Interviewer: The target is a DUF5519 family protein from Anaerolineae, possibly just one domain of it. Its sequence is: MSTLRDELVKRLEALPDVKVALWKDTGLLCVFHKDKEIAHFQNEGEIDIRLTPAIIKQQGLRPPQNTTYHLDRSKNSRWIVQSLAQAEALDKIVELVHLATEL

The starting design is a 92-residue minibinder: GVEEIIKKYGLDYREMAEKIEALIREVDRLYNATNDPQEKKFIAKLGMFDLEDLKEQVEDLLQDPSVSAKTVENFRKFIKKIKEDLILPKLQ

A model of the two together, with the target as the first chain:
């Protein structure tokens, strides 16, 4: 049985011009659109997605509680972490990443 | 007028962007000098994600005429704190 992350990766790579690959020798799994990084996995259950502050506010997106950052994330950031802890999140995350490809 | 506000805050943000770029270069050097996988992951997240995000935020604010002096000062303090707390200790 594949993990939720494996299933998400499969769906993301079905989007036009999207590739999921490891970034350098870091073990960080990143999502690229036309060679530009638009998302990355924080861990097996969290994905950080590059949108805009306006979209984040408009859609009421909030990060998981206790997500780990090196730096506190300001309201001016384009990035928002979303949880992949449950299968119900898959459709929404794919929609958000697809939106990110259009920015 | 608006043009004077853009010049004032644009100059401050250009300085901040240059400092962030310098920090990104230092983090790249740390990344290349580090062989421990957990340390490489930490350094990569700091440089590629956190500092690049911060640089982009500063660049977006350069285009925002509503920017305040308090916002500029908060970003300046934050950049200084990153250098002093996260980067300089690792260069020693």
């Amino acid at each position: 049985m594949s993990t939720l992350r494996d299933e998400l990766v499969k769906r993301l790579e079905a989007l036009p011009d999207v590739k999921v690959a490891l970034w350098k020798d870091t073990g960080l799994l990143c999502v690229f659109h036309k060679d530009k990084e638009i998302a990355h996995f924080q861990n097996e259950g969290e994905i950080d997605i590059r949108l805009t502050p306006a979209i984040i506010k408009q859609q009421g997106l909030r990060p998981p509680q206790n997500t780990t950052y090196h730096l506190d994330r300001s309201k001016n950031s384009r990035w928002i972490v979303q949880s992949l802890a449950q299968a119900e999140a898959l459709d929404k995350i794919v929609e958000l990443v697809h939106l990110a490809t259009e920015l | 007028g608006v043009e004077e506000i853009i010049k004032k805050y644009g100059l401050d943000y250009r300085e901040m962007a240059e400092k962030i770029e310098a920090l990104i270069r230092e983090v790249d050097r740390l990344y290349n000098a580090t062989n421990d996988p957990q340390e490489k992951k930490f350094i990569a997240k700091l440089g590629m994600f956190d500092l690049e995000d911060l640089k982009e935020q500063v660049e977006d604010l350069l285009q925002d005429p509503s920017v305040s002096a308090k916002t500029v000062e908060n970003f300046r303090k934050f950049i200084k704190k990153i250098k002093e707390d996260l980067i300089l200790p690792k260069l020693q």

Where does it sit?

Designer: Mostly, its third helix lies across target strands carrying E37, H40, R50 and W79, and loops around W23 to L28 and H70 to R78. Nothing here is measured: the structures and outcomes alike come from computational prediction.

Interviewer: Mutations are always in the binder, and each mutant is compared with the incumbent, the best design so far. Take K41I, L46N and M48L. K41 rests on target L28, L46 grazes H70 and L71, and M48 meets W23 and E37. Would this swap improve predicted binding?

Designer: No, a setback. I41 moves to target T26 and N46 reaches Y69 and H70, but L48 has no steady partner. Losing methionine's reach may contribute.

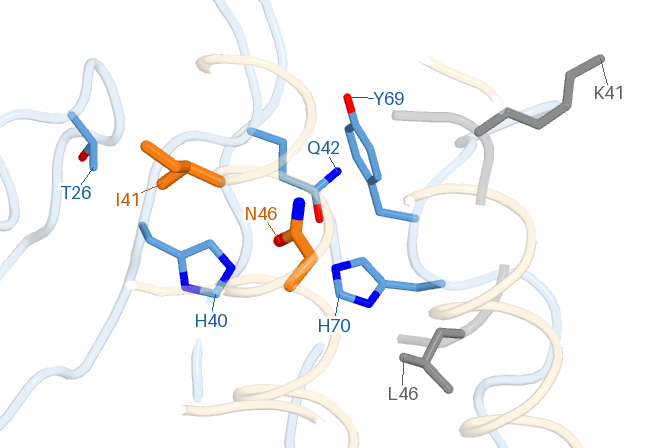
L46N and K41I near target T26, Y69 and H70, with the old binder overlaid on the new pose; old side chains are gray, new ones orange and target residues blue. Dashes in these pictures mark polar contacts in a single prediction; the text counts only contacts that most of the models share.

Interviewer: Next come K41H, K45Y and L46E, where K45 lies against target L28 and H70. Do they reduce the modelled hold?

Designer: Yes, greatly. No reliable pose emerges, so contacts cannot tell us which mutation matters.

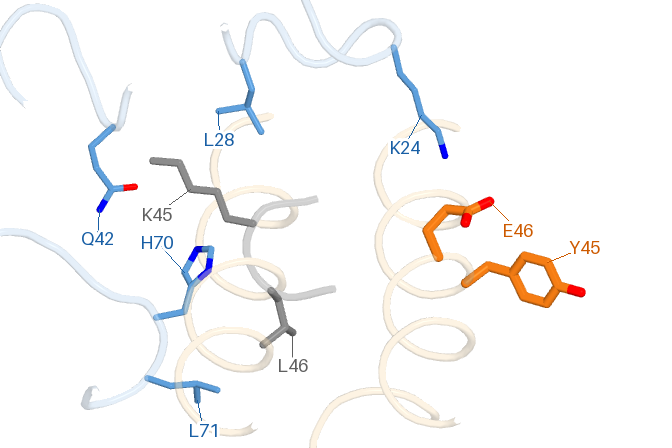
L46E and K45Y, overlaid on the earlier pose, near target L28, Q42 and H70.

Interviewer: Consider L46Q, F49Y and L86F. F49 sits on target L28, E37 and H40, while L46 and L86 only brush the target. Is predicted binding stronger or weaker?

Designer: Much stronger, and this becomes the incumbent. Q46 packs against target Y69 and H70 and hydrogen-bonds to H70. Y49 keeps the ring's contacts, adds W79, and hydrogen-bonds to E37 and H40. F86 makes no lasting contact. Polar tips seem to suit this partly polar surface, though no single mutation can claim the gain.

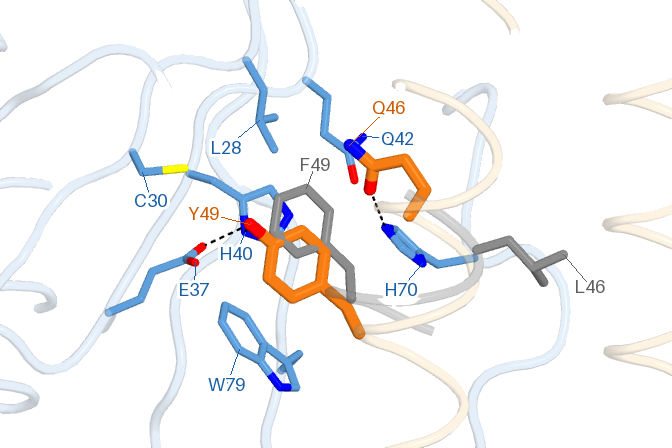
F49Y and L46Q among target E37, H40, H70 and W79.

Interviewer: Binder D53 hydrogen-bonds to target S77 and the R78 backbone. E56 forms salt bridges with R50 and R78, and D60 with R78. What is the computed outcome of D53Q, E56D and D60E?

Designer: A large reduction, with no dependable pose. Two mutations preserve charge, so reach may matter, or the charge lost at 53.

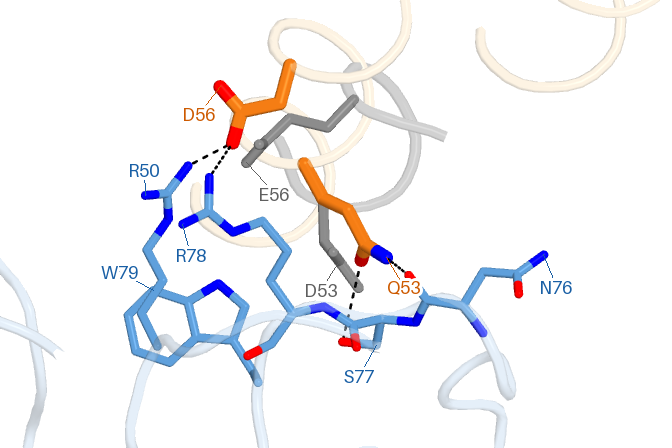
D53Q and E56D beside target R50, S77 and R78.

Interviewer: Now K41R, Y49F and L62S. K41 touches target T26, Y49 bonds to E37 and H40, and L62 has no regular partner. Does predicted affinity go up or down?

Designer: Far down. The binder shifts, and although R41 bonds to the target's T26 backbone, F49 cannot make tyrosine's hydrogen bonds. The missing hydroxyl is a plausible cause, but S62 could also unsettle the fold.

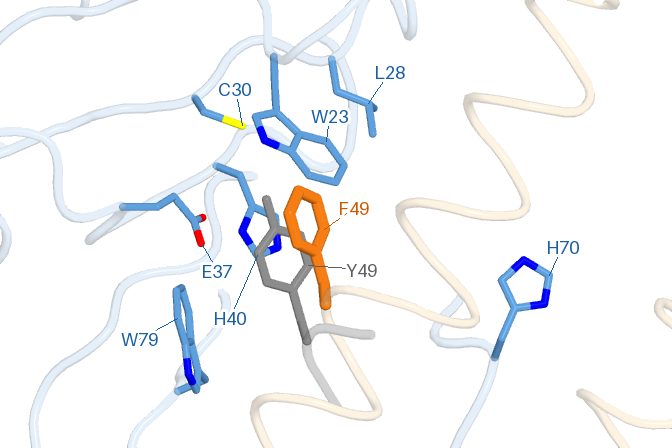
Y49F near target W23, L28, E37 and H40.

Interviewer: In E39L, Q46L and Q57D, E39 has no steady contact, Q46 bonds to target H70, and Q57 bonds to S74 and touches N76. Is modelled binding unchanged?

Designer: No, it falls sharply, and the placement becomes uncertain. Leucine cannot supply glutamine's side-chain hydrogen bond, though the other mutations may matter as much.

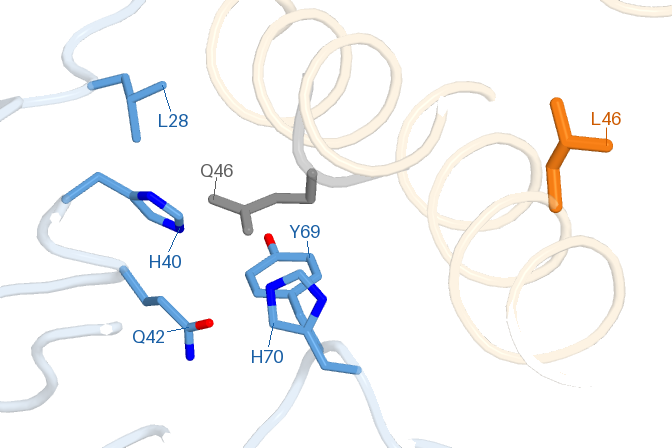
Q46L, overlaid on the earlier pose, near target Y69 and H70.

Interviewer: Binder Q38 lies on target D25 and T26, F42 on L28, Q42 and Y69, and E56 pairs with the two arginines. Would Q38H, F42M and E56A improve on the incumbent's prediction?

Designer: No, a major setback. H38 only skims T26, M42 keeps just L28, and A56 loses both salt bridges. The pose moves and binder Q46 leaves Y69 and H70, suggesting that these contacts support one another.

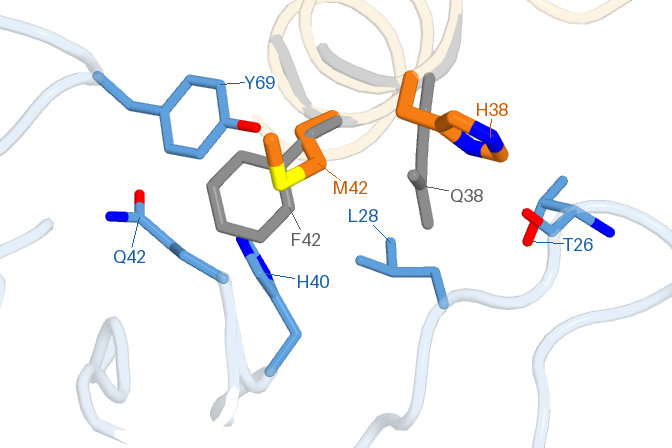
F42M and Q38H near target T26, L28 and Y69, with the old binder overlaid on the new pose.

Interviewer: D28, in the binder's second helix, has no steady target contact. Does D28E loosen the predicted hold?

Designer: Yes, substantially. E28 has no partner either, and binder Q38 loses its contact with target D25. The contacts hardly explain so large an effect.

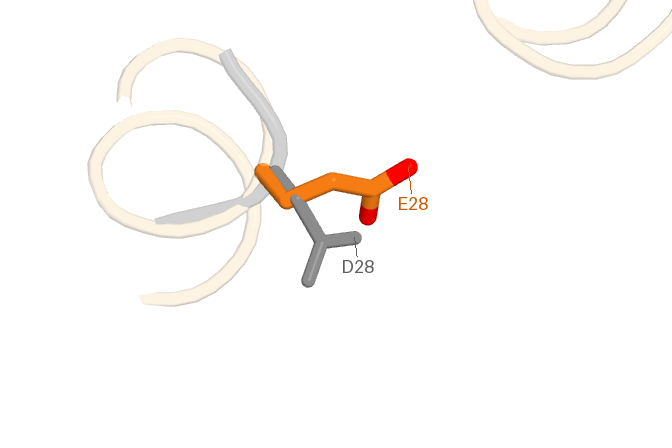
D28E, with no target residue close enough to be drawn.

Interviewer: Binder E26 just grazes target L71. Is E26Q predicted to bind more strongly or more weakly?

Designer: Neither; about equal, so the incumbent stays. Q26 packs against L71 and bonds to the target's T68 backbone, apparently to little benefit.

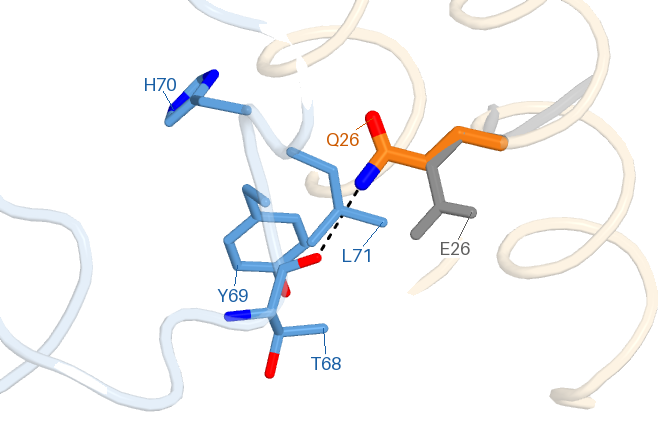
E26Q beside target T68 and L71.

Interviewer: What is the modelled outcome of E26N, Q46H and K80Q? E26 is still grazing target L71, Q46 engages Y69 and H70, and K80 has no stable partner.

Designer: A large reduction. N26 bonds to target D72, and Q80 remains unengaged. H46 packs against Q42, Y69 and H70 but lacks the hydrogen bond to H70, perhaps because a ring cannot adjust as glutamine does.

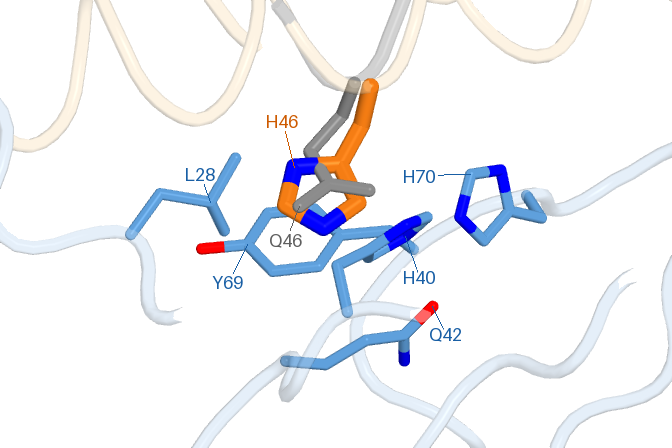
Q46H among target Q42, Y69 and H70.

Interviewer: K55, on the binder's third helix, has no consistent target contact. Does K55Q push expected affinity up or down?

Designer: Up, and the mutant becomes the incumbent. Q55 has no partner either, but binder F42 gains target T26, and binder L91 makes a backbone hydrogen bond to K24. Removing a positive charge might help near the target's arginines, though the contacts don't establish that.

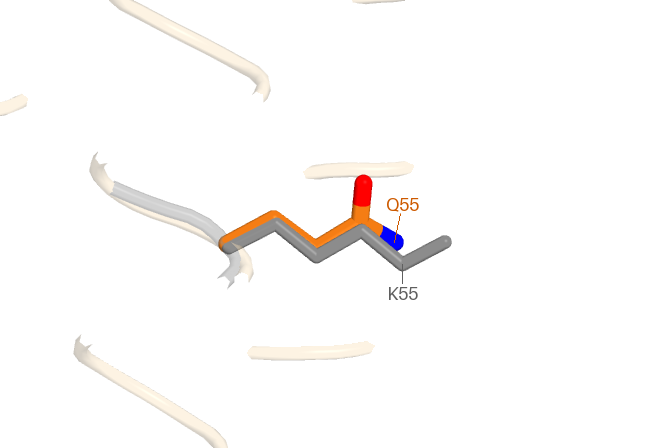
K55Q, with no target residue close enough to be drawn.

Interviewer: Take K45L, Y49R and D60M. K45 now lies on target W23 and L28, Y49 bonds to E37 and H40, and D60 pairs with R78. Does predicted binding stay the same?

Designer: No, it drops steeply, with no trustworthy pose. Giving up an aromatic ring and a salt bridge together may be too much.

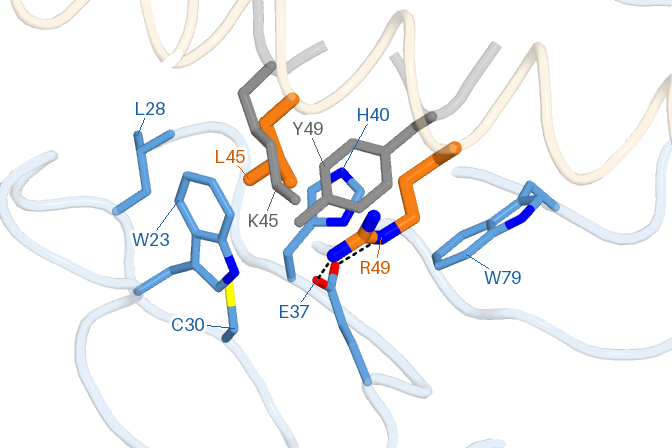
Y49R and K45L near target W23, L28, E37 and H40.

Interviewer: D53 packs against target S77 and W79 and bonds to S77 and the R78 backbone. Would D53P improve predicted binding?

Designer: No, a severe setback, without a credible pose. Proline cannot make those side-chain bonds and tends to kink helices, so either effect could be responsible.

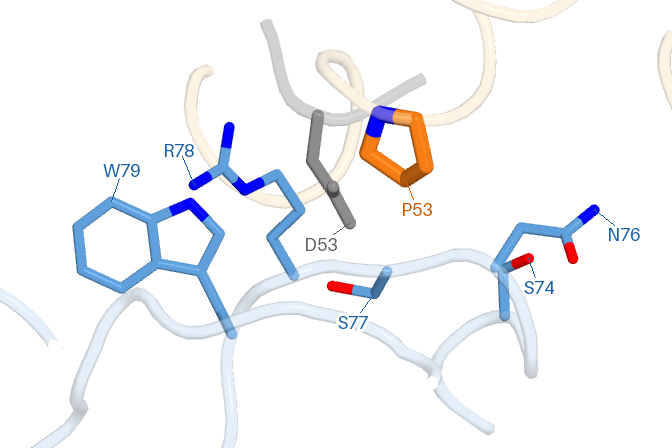
D53P beside target S77, R78 and W79.

Interviewer: Binder F42 touches target T26, L28, Q42 and Y69, E56 pairs with R50 and R78, and L91 rests on W23. Do F42N, E56V and L91A reduce the computed hold?

Designer: Yes, by a lot. N42 bonds to target Y69 and the Q42 backbone, but V56 has no partner and A91 scarcely reaches T26. Binder Q38 and K41 also let go of D25. The new bonds probably cannot repay the lost packing and salt bridges.

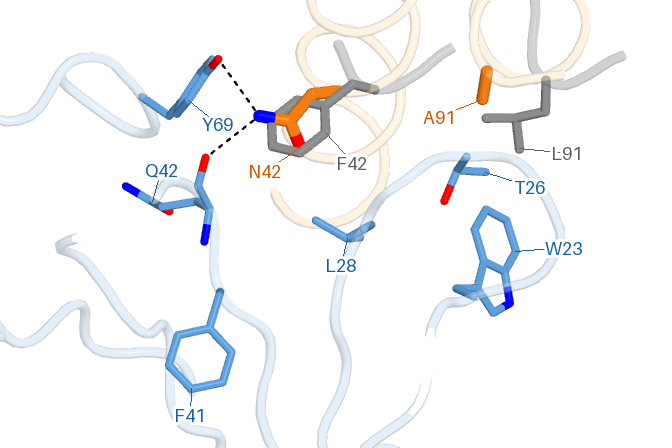
F42N and L91A near target W23, T26, Q42 and Y69.

Interviewer: Now Q57D alone, replacing the glutamine that meets target S74 and N76. Stronger or weaker in the prediction?

Designer: Much weaker. D57 hydrogen-bonds to both, yet the binder shifts, with Q38 losing target D25 and F42 losing T26. The shorter side chain may pull the helix out of place. This mutation could also account for the drop in the earlier mutant containing it.

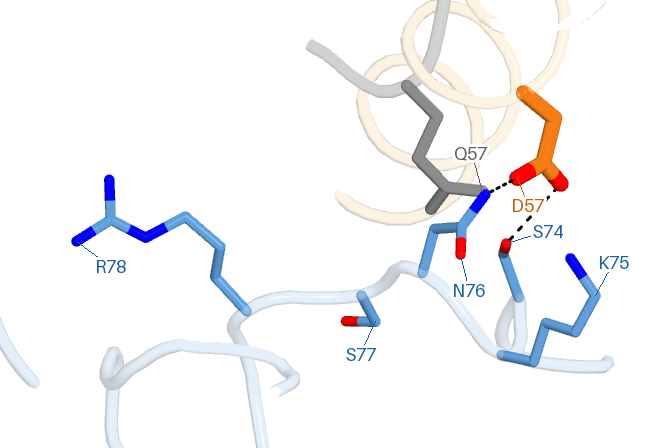
Q57D beside target S74 and N76.

Interviewer: Binder Q38 bonds to the target's D25 backbone, Y49 to E37 and H40, and D50 to H70, with a salt bridge to R73. What outcome is predicted for Q38Y, Y49E and D50L?

Designer: A large reduction, and no settled pose. E49 would put an acid beside target E37, while L50 cannot pair with R73. Both are plausible costs.

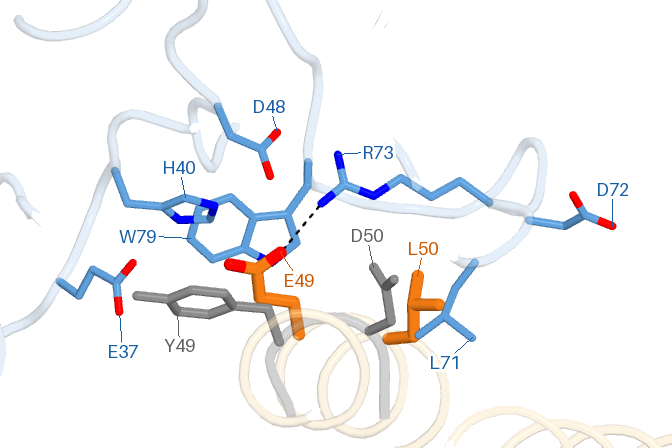
Y49E and D50L near target E37, H40 and R73.

Interviewer: Consider G10N, K45Y and Q57D. G10 is a loop residue with no steady target contact, K45 lies on W23 and L28, and Q57 meets S74 and N76. Does modelled affinity rise or fall?

Designer: It falls a long way, and no convincing pose appears. Q57D does badly alone, so this says little about the other two.

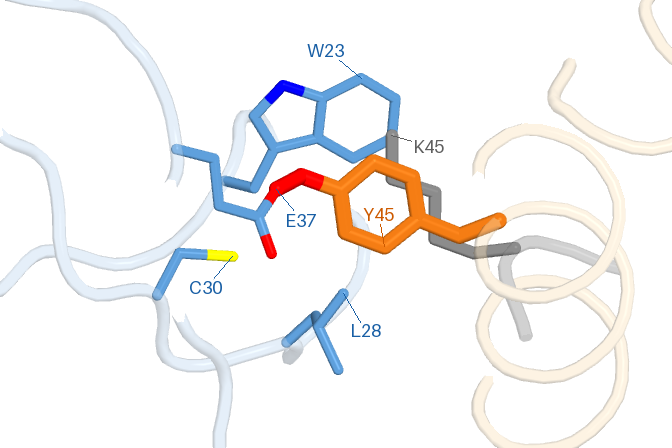
K45Y near target W23, L28 and E37.

Interviewer: E26Q comes up again, now alongside Q55, with E26 still brushing target L71. Does it leave predicted binding unchanged?

Designer: Yes, essentially, and it is not kept. Q26 packs against L71 and bonds to the backbones of T68 and L71. Extra contacts at this edge again seem to add little.

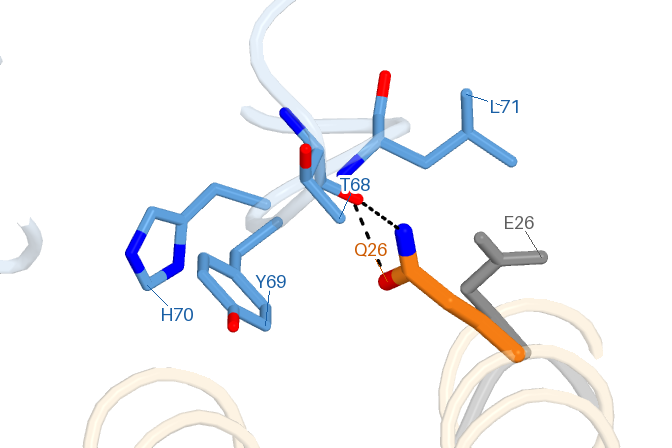
E26Q near target T68, H70 and L71.

Interviewer: Which design comes out best overall?

Designer: The one carrying L46Q, F49Y, K55Q and L86F. It is predicted to bind far better than the start, with a confidently modelled interface. Its sequence is: GVEEIIKKYGLDYREMAEKIEALIREVDRLYNATNDPQEKKFIAKQGMYDLEDLQEQVEDLLQDPSVSAKTVENFRKFIKKIKEDFILPKLQ

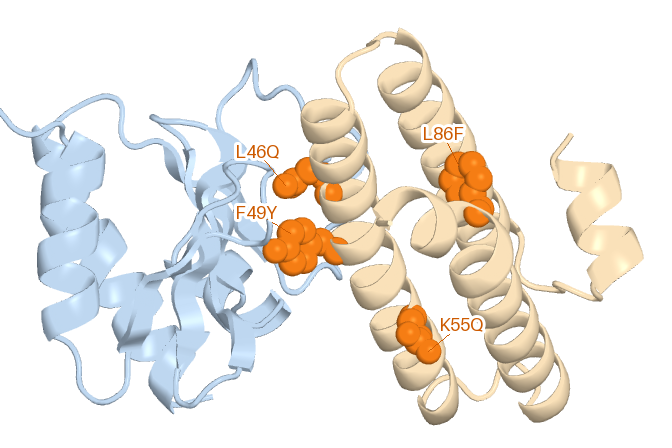
The final complex, with the target pale blue, the binder pale orange and side chains that differ from the start as orange spheres.

Interviewer: So what does this target want from a binder?

Designer: The predictions favor a helix that combines packing with well-placed polar groups. In the middle, that means tyrosine at 49 for target E37 and H40, glutamine at 46 for Y69 and H70, and phenylalanine at 42 for L28 and Y69. At one end, binder Q38, K41, K45 and L91 cover the target's W23 to L28 loop. At the other, acidic D50, E56 and D60 meet target R73, R50 and R78, while D53 and Q57 bond to the loop carrying S74 and S77. Most of these preferences are inferred from combined mutations.

Single mutations give firmer guidance: the predictions favor glutamine over lysine at 55, and argue against proline at 53, aspartate at 57 and glutamate at 28. They also caution against stripping out the acids or aromatic rings, and against assuming that an extra hydrogen bond helps, especially when the helix shifts to make it.